The target was a bacterial acyl-CoA thioesterase, with this sequence: MEAFKRDFPIHTAINVAWGEMDALQHVNNVVYFRYFETARIDFFNQIGLMKTLKTQGIGPILAETKCRYKRPVVFPDTLWVGTKIGELGQDRFTMEYHIYSESQQSITTIGSADVVVFDFKNNCKSQIPAEIRSALLQYQ

The starting design was a 94-residue minibinder: MNREEIKRRLIEHASNVAKALGLEWELRYDKEGNPYARIIFTSSKGIPERIDVALLPNGILLADALSKRDGEGYTTLAYIDTEEELVEFIRRYQ

Co-folded model of the target and the binder:
Amino acid sequence: MEAFKRDFPIHTAINVAWGEMDALQHVNNVVYFRYFETARIDFFNQIGLMKTLKTQGIGPILAETKCRYKRPVVFPDTLWVGTKIGELGQDRFTMEYHIYSESQQSITTIGSADVVVFDFKNNCKSQIPAEIRSALLQYQ
Amino acid sequence: MNREEIKRRLIEHASNVAKALGLEWELRYDKEGNPYARIIFTSSKGIPERIDVALLPNGILLADALSKRDGEGYTTLAYIDTEEELVEFIRRYQ
């Protein structure tokens, strides 16, 4: 746990809900993408990208997302979704996710997202604003 | 787009993409009656691949690739703008 929080300075707590279980008593595969989304929005709030969207109309579009299921997650559990930045381009970046399960005391799930920075006012891709790029670099 | 237009365009996209890649495909419906195309094949490395494609009302193709290898599951979701991009996405798994 402590090593995980050191490796992922930005991490988001999620409580597994009973209703997220499928017929095999494991968290349904689609639910993991919702866990990633929660962590992604938490990260964007912390680096100011959501504020940039509201004030300048420049924000993220999800192009692709991946999930690798190493071990199933089951109720009850508390999950920690750690977020960091992978590749960083001019108008896009990759996010990496690791899910730590408290009940299993291990990483159960690895994911990623390809994010494109977009100018919604002009309907085109945008270069990453300098202050956002600086923040992304801090979490590589 | 309405449901009949979505179905018609999905069939056209799936047929074109499958023909370009030499793959078979099947039209399926989810439990709400929404159409999607299912493409199943074995990759060059012997991995069973399943790719489901839906056409969203805004014209985006949503691809859902499922692979299992060495006891681990892998899912990729991709938001795709063009048939050419869908061909390239599926080709990654061949």
């Amino acid at each position: 746990m402590e090593a995980f929080k050191r490796d992922f300075p930005i991490h988001t707590a999620i409580n597994v809900a009973w209703g997220e279980m499928d017929a095999l008593q494991h968290v349904n595969n689609v639910v993991y993408f919702r866990y990633f989304e929660t962590a992604r929005i938490d990260f964007f709030n912390q680096i100011g990208l959501m504020k940039t969207l509201k004030t300048q109309g420049i924000g993220p579009i999800l192009a692709e997302t991946k999930c690798r299921y190493k071990r199933p997650v089951v109720f009850p559990d508390t999950l920690w979704v750690g977020t960091k930045i992978g590749e960083l381009g001019q108008d896009r970046f990759t996010m990496e996710y690791h899910i730590y399960s408290e009940s299993q005391q291990s990483i159960t799930t690895i994911g990623s997202a390809d994010v494109v920075v977009f100018d919604f006012k002009n309907n085109c891709k945008s270069q990453i604003p300098a202050e956002i790029r600086s923040a992304l670099l801090q979490y590589q | 787009m309405n449901r009949e237009e979505i179905k018609r365009r999905l069939i056209e996209h799936a047929s074109n993409v499958a023909k370009a890649l030499g793959l078979e495909w099947e039209l399926r419906y989810d439990k709400e009656g929404n159409p999607y195309a299912r493409i199943i094949f074995t990759s060059s490395k012997g991995i069973p691949e399943r790719i489901d494609v839906a056409l969203l009302p805004n014209g985006i193709l949503l691809a859902d690739a499922l692979s299992k290898r060495d006891g681990e599951g892998y899912t990729t979701l991709a938001y795709i703008d063009t048939e050419e991009e869908l061909v390239e996405f599926i080709r990654r798994y061949q």

The site centred on a target strand running from L62 to Y69, with K70 in the following loop and N29, V30 and F33 on a nearby helix. The binder laid its fifth strand alongside, with G73, T75, L77 and Y79 making backbone hydrogen bonds to the target's Y69, C67, T65 and A63, respectively. All structures, and every edit's effect on binding, were computed rather than measured. Each edit was made to the best design so far, called the working design.

The variant with E to K at position 72 showed greatly reduced predicted binding. The binder's E72 had formed a salt bridge with the target's R68, and with lysine there the binder could not be placed reliably. Reversing the charge probably turned attraction into repulsion.

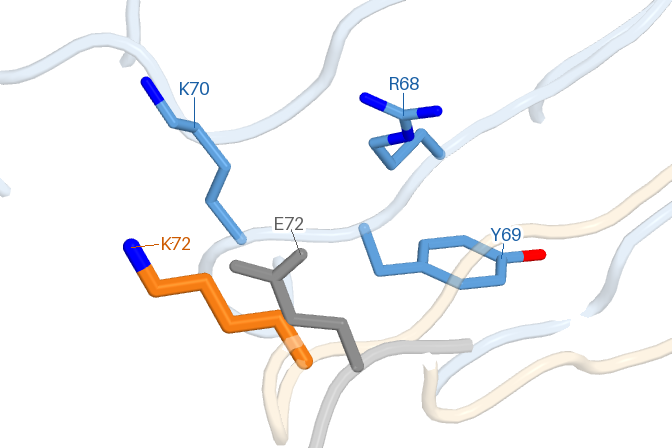
E to K at binder position 72, with the old side chain in gray, the new one in orange and the target's R68, Y69 and K70 in blue. Dashes in these pictures mark polar contacts in a single prediction; the discussion ignores those that don't recur across predictions.

For L to Y at position 77, the computed result was a loss relative to the working design. Leucine had rested against the target's F33 and T65, whereas tyrosine left the binding arrangement uncertain. Its long aromatic side chain may have fitted poorly between the target's helix and strand.

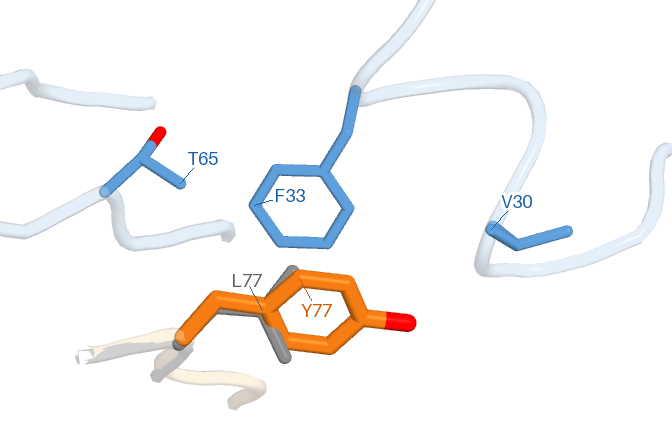
L to Y at position 77, beside the target's V30, F33 and T65.

The binder bearing T to S at position 75 was predicted to outperform the working design, and replaced it. Serine kept the packing against the target's F33 and Y69 and the backbone bond to C67, though threonine's hydrogen bond to Y69 disappeared. Shedding a methyl group may have eased crowding, but the contacts alone did not explain the gain.

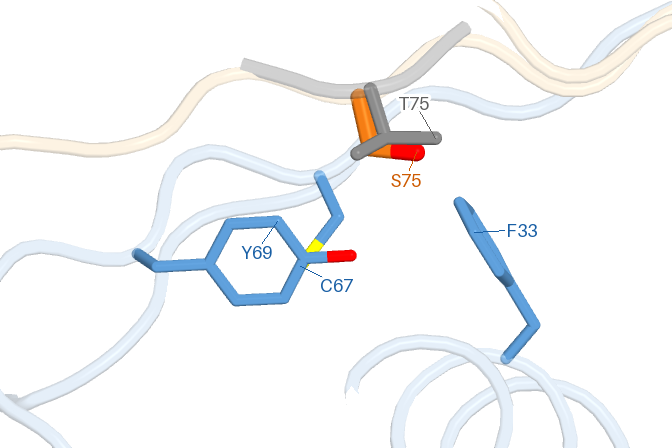
T to S at position 75, with the target's F33, C67 and Y69.

The design with A to Y at position 78 showed much weaker modelled binding. Alanine had sat against the target's E64, and no dependable complex emerged with tyrosine. A broad, rigid ring seemed ill suited to the space beside that acidic residue.

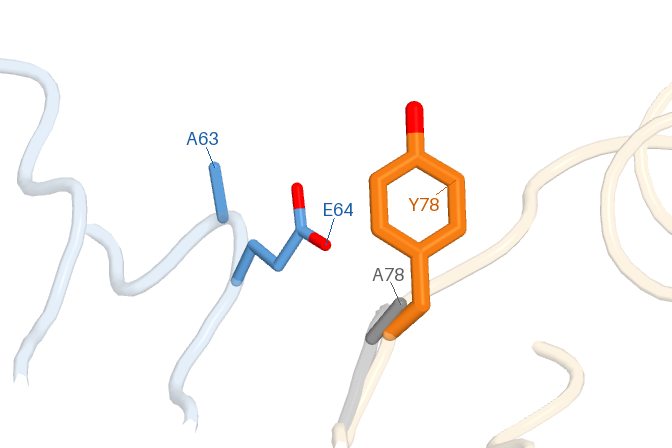
A to Y at position 78, near the target's A63 and E64.

With R to H at position 92, the prediction was a loss in binding. Arginine had reached from the binder's second helix to form a salt bridge with the target's E64. Histidine, shorter and mostly neutral, made no lasting contact, so the missing charge pair was the likely cost.

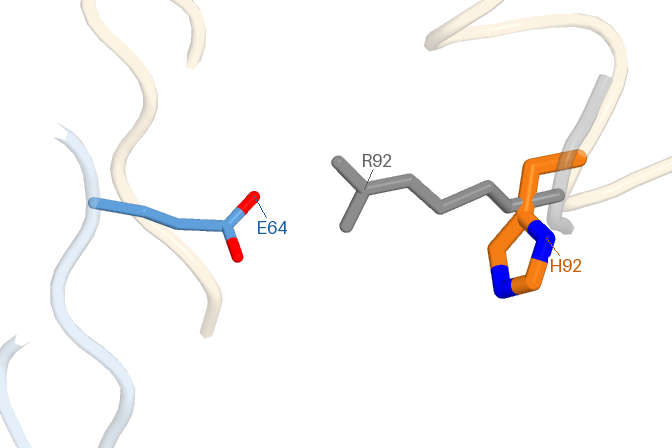
R to H at position 92, with the target's E64.

The binder carrying T to Y at position 76 fell far below the working design in predicted binding. Threonine had nestled against the target's E64 and K66, while the tyrosine variant had no trustworthy placement. Those two long side chains may have left too little room for a ring.

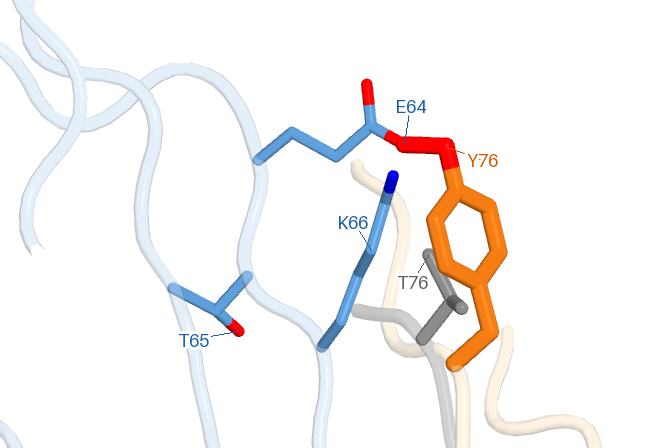
T to Y at position 76, opposite the target's E64, T65 and K66.

The variant with S to F at position 75 showed reduced computed binding. Phenylalanine retained serine's contacts and added packing against the target's N29, Y32 and C67. Touching more of the target was no benefit here, perhaps because the bulky ring strained the pairing of the strands.

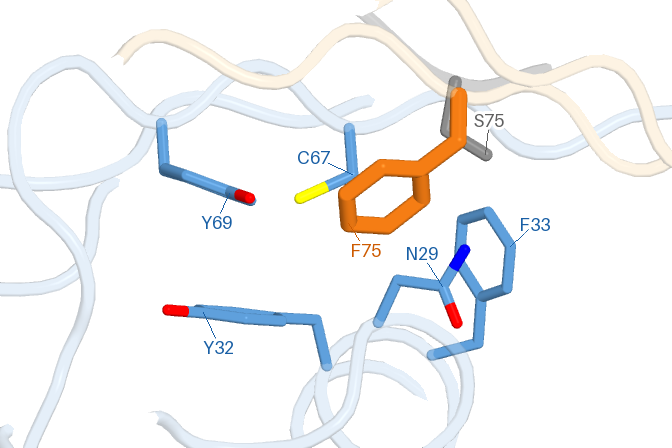
S to F at position 75, among the target's N29, Y32, F33, C67 and Y69.

For D to G at position 64, the modelled result was a loss. Neither residue at this spot on the binder's fourth strand touched the target consistently, yet the binder shifted. Its E72 lost the salt bridge and its Y74 the hydrogen bond to the target's R68. The backbone bond from its G73 to the target's Y69 also went, while Y74 gained a backbone bond to Y69 and contact with the target's V30. Glycine may have loosened the sheet supporting the binding strand.

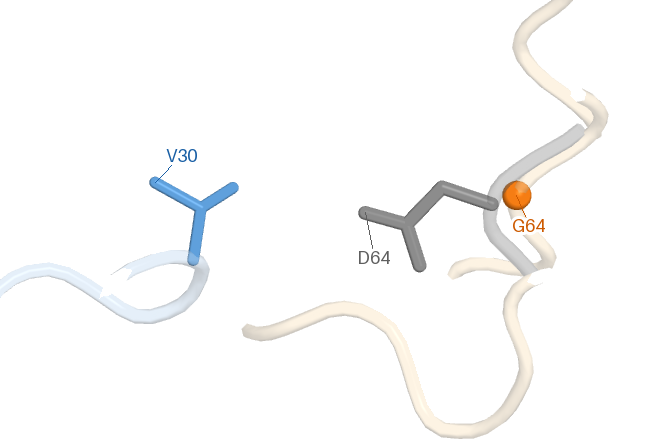
D to G at binder position 64, shown with the target's V30.

The binder bearing E to G at position 72 was predicted to underperform the working design by a wide margin. Glutamate had paired with the target's R68 and leaned on K70, and without it the binder's position was unclear. Since glycine brought no positive charge, simply losing the acidic side chain appeared to be costly.

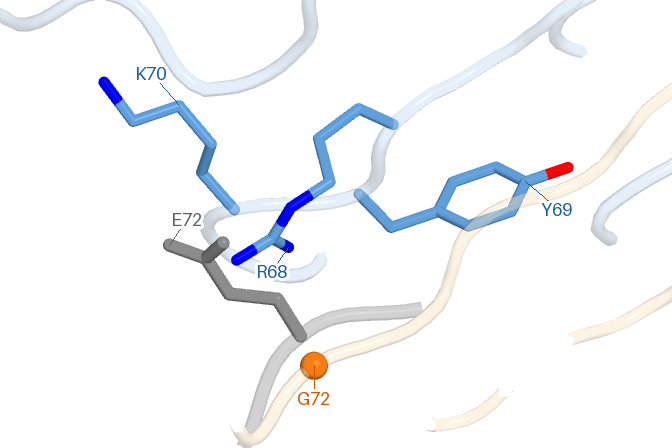
E to G at position 72, near the target's R68, Y69 and K70.

The design with T to F at position 76 showed sharply reduced predicted binding. Threonine's fit against the target's E64 and K66 gave way to an uncertain complex. This echoed tyrosine at the same position, suggesting that the ring was trouble with or without a hydroxyl.

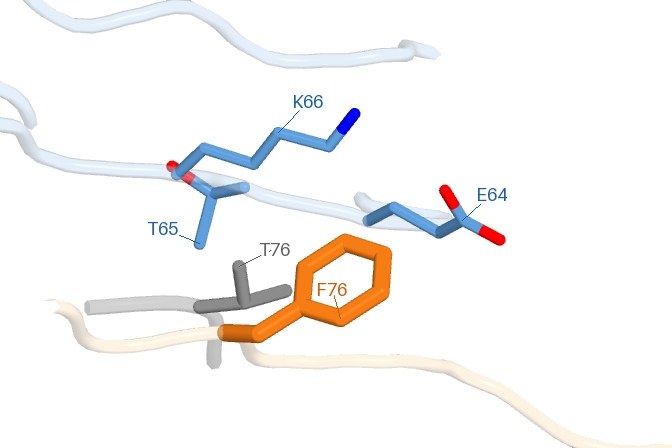
T to F at position 76, facing the target's E64, T65 and K66.

For L to H at position 77, the computed result was a gain, and the edit joined S75 in the working design. Histidine kept the contact with the target's F33 and the backbone bond to T65, but no longer packed against T65. Nearby, the binder's S75 gained a hydrogen bond to the target's Y69. A ring smaller than tyrosine's may have suited F33 while letting the strand settle.

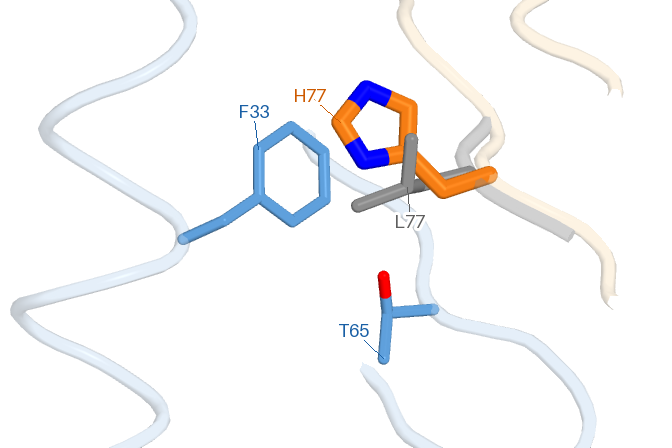
L to H at position 77, with the target's F33 and T65.

The binder carrying T to I at position 76 did far worse than the working design in the predictions. Threonine had lain against the target's E64 and K66, but isoleucine yielded no reliable arrangement. Both residues are beta-branched and favor strands, so threonine's small size or its hydroxyl probably mattered between these charged neighbours.

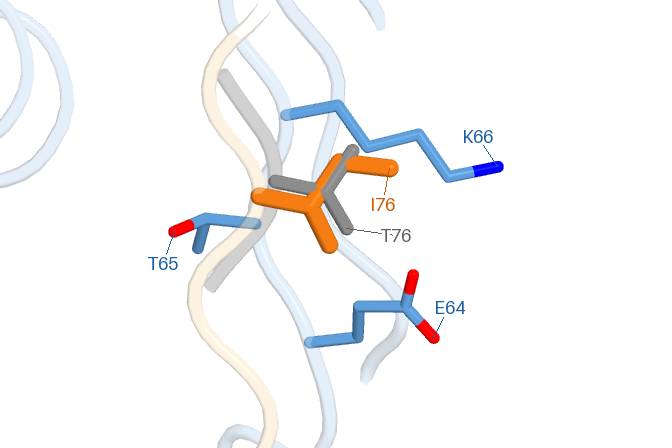
T to I at position 76, beside the target's E64, T65 and K66.

The variant with Y to D at position 74 showed much lower modelled binding. Tyrosine had both packed against and hydrogen-bonded to the target's R68. Aspartate still touched R68 and formed a salt bridge with it, but the binder's E72 lost contact with the target's K70. A second acid at the same arginine was apparently a poor substitute for tyrosine's broad surface.

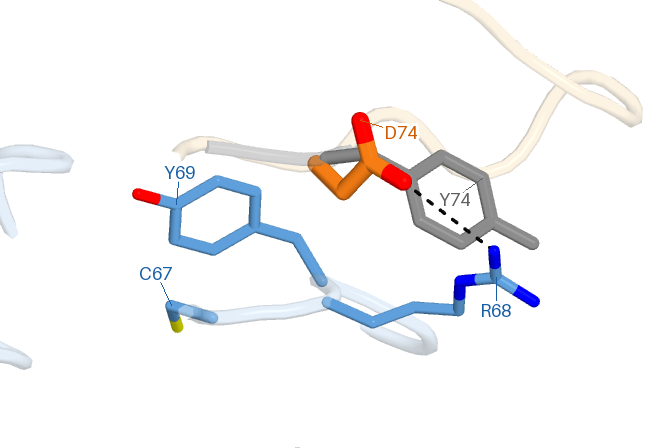
Y to D at position 74, with the target's C67, R68 and Y69.

With A to R at position 78, the prediction was a gain, and the edit was carried forward. Arginine preserved alanine's contact with the target's E64 and added a salt bridge to it. Unlike the tyrosine tried earlier, it offered a flexible chain and a complementary charge, which likely explained the difference.

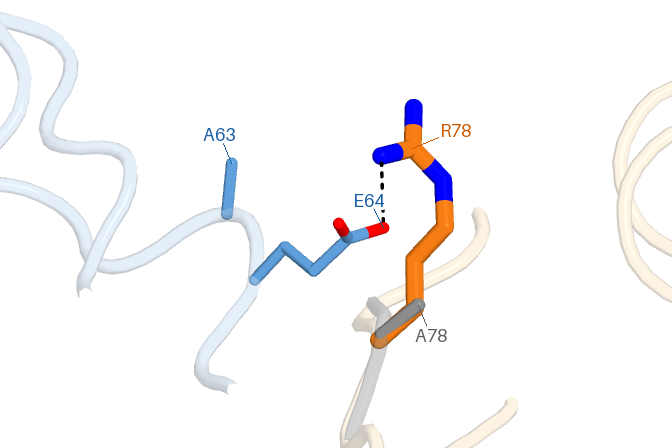
A to R at position 78, next to the target's A63 and E64.

The binder bearing T to I at position 76, now alongside R78, was predicted to fall well short of the working design. Isoleucine touched the target's E64 and K66 as threonine had, but the binder's R92 lost its salt bridge to E64. The larger, nonpolar side chain may have disturbed this cluster of charges.

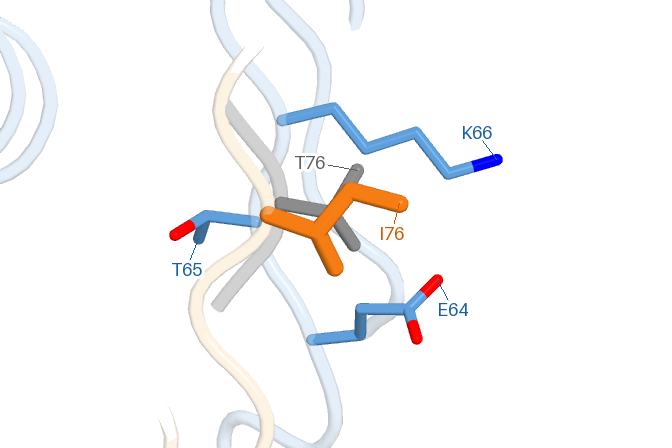
T to I at position 76, shown with the target's E64, T65 and K66.

The design with E to S at position 72 showed a large drop in computed binding. Glutamate's salt bridge to the target's R68 and contact with K70 dwindled to a glancing touch on R68, and the binder's Y74 lost its hydrogen bond to that arginine. A short, neutral side chain seemed unable to hold this end of the interface together.

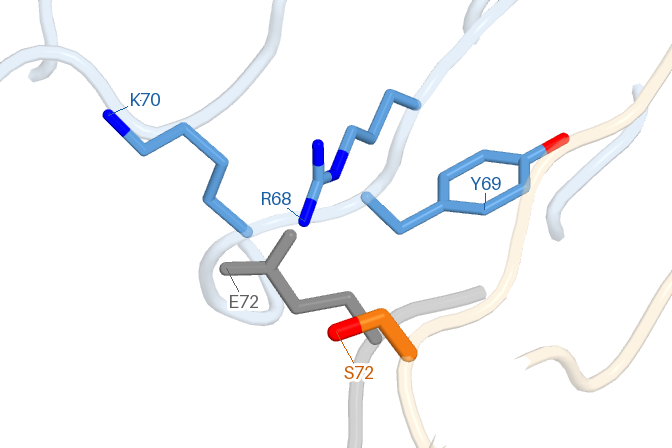
E to S at position 72, beside the target's R68, Y69 and K70.

For G to E at position 73, predicted binding was about level with the working design, which kept its glycine. Glutamate maintained the backbone bond to the target's Y69, and added packing against that residue and a hydrogen bond to the target's N29. The cost of immobilizing a charged side chain may have offset the new contacts.

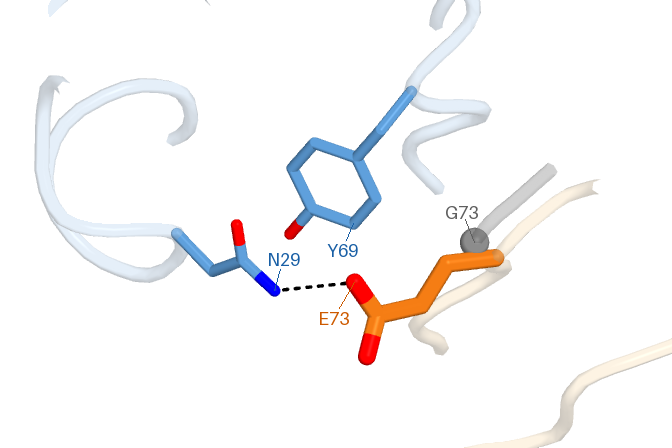
G to E at position 73, with the target's N29 and Y69.

The binder carrying R to Y at position 92 underperformed the working design in modelled binding. Arginine's salt bridge to the target's E64 vanished, and tyrosine found no consistent partner. As with histidine, losing the long, positive side chain seemed responsible, even though the binder now also had R78.

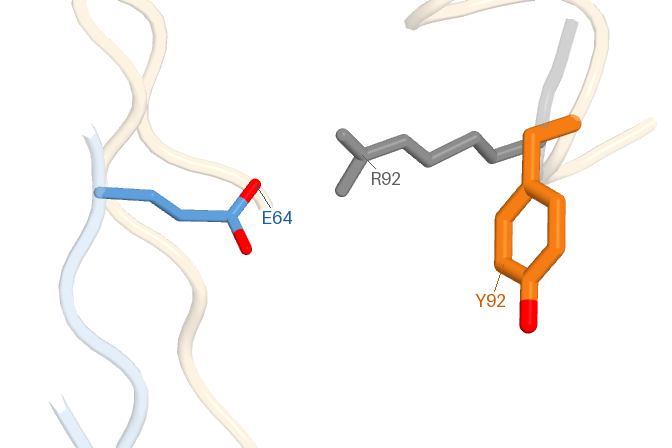
R to Y at position 92, shown with the target's E64.

The best design combined T to S at position 75, L to H at position 77 and A to R at position 78. It was predicted to bind far better than the start, with a confidently modelled interface. Its sequence was: MNREEIKRRLIEHASNVAKALGLEWELRYDKEGNPYARIIFTSSKGIPERIDVALLPNGILLADALSKRDGEGYSTHRYIDTEEELVEFIRRYQ

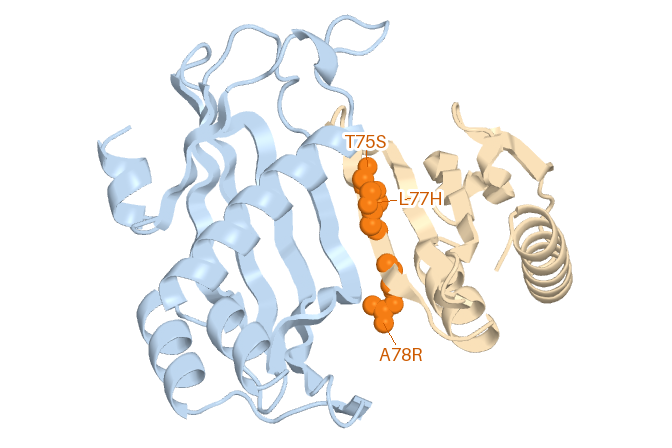
The whole final complex, with the target in pale blue, the binder in pale orange and the side chains that differ from the start as orange spheres.

Against this target, the predictions favored a binder strand pairing its backbone at positions 73, 75, 77 and 79 with the target's Y69, C67, T65 and A63. Facing the target's F33, they preferred a small serine at 75 and a compact histidine ring at 77. Position 73 accepted glycine or glutamate, while Y79, which lay against the target's L62 and A63, was never varied. Around the target's R68, they favored an acidic glutamate at 72 and an aromatic tyrosine at 74. Around its E64, they favored positive arginines at 78 and 92, with a small, polar threonine at 76.

The changes to avoid, by the same predictions, were large aromatic rings at binder positions 75 through 78, isoleucine at 76, aspartate at 74, loss of the charge at 72 or 92, and glycine at 64 in the supporting strand. Side chains of suitable size and charge generally counted for more than extra contacts.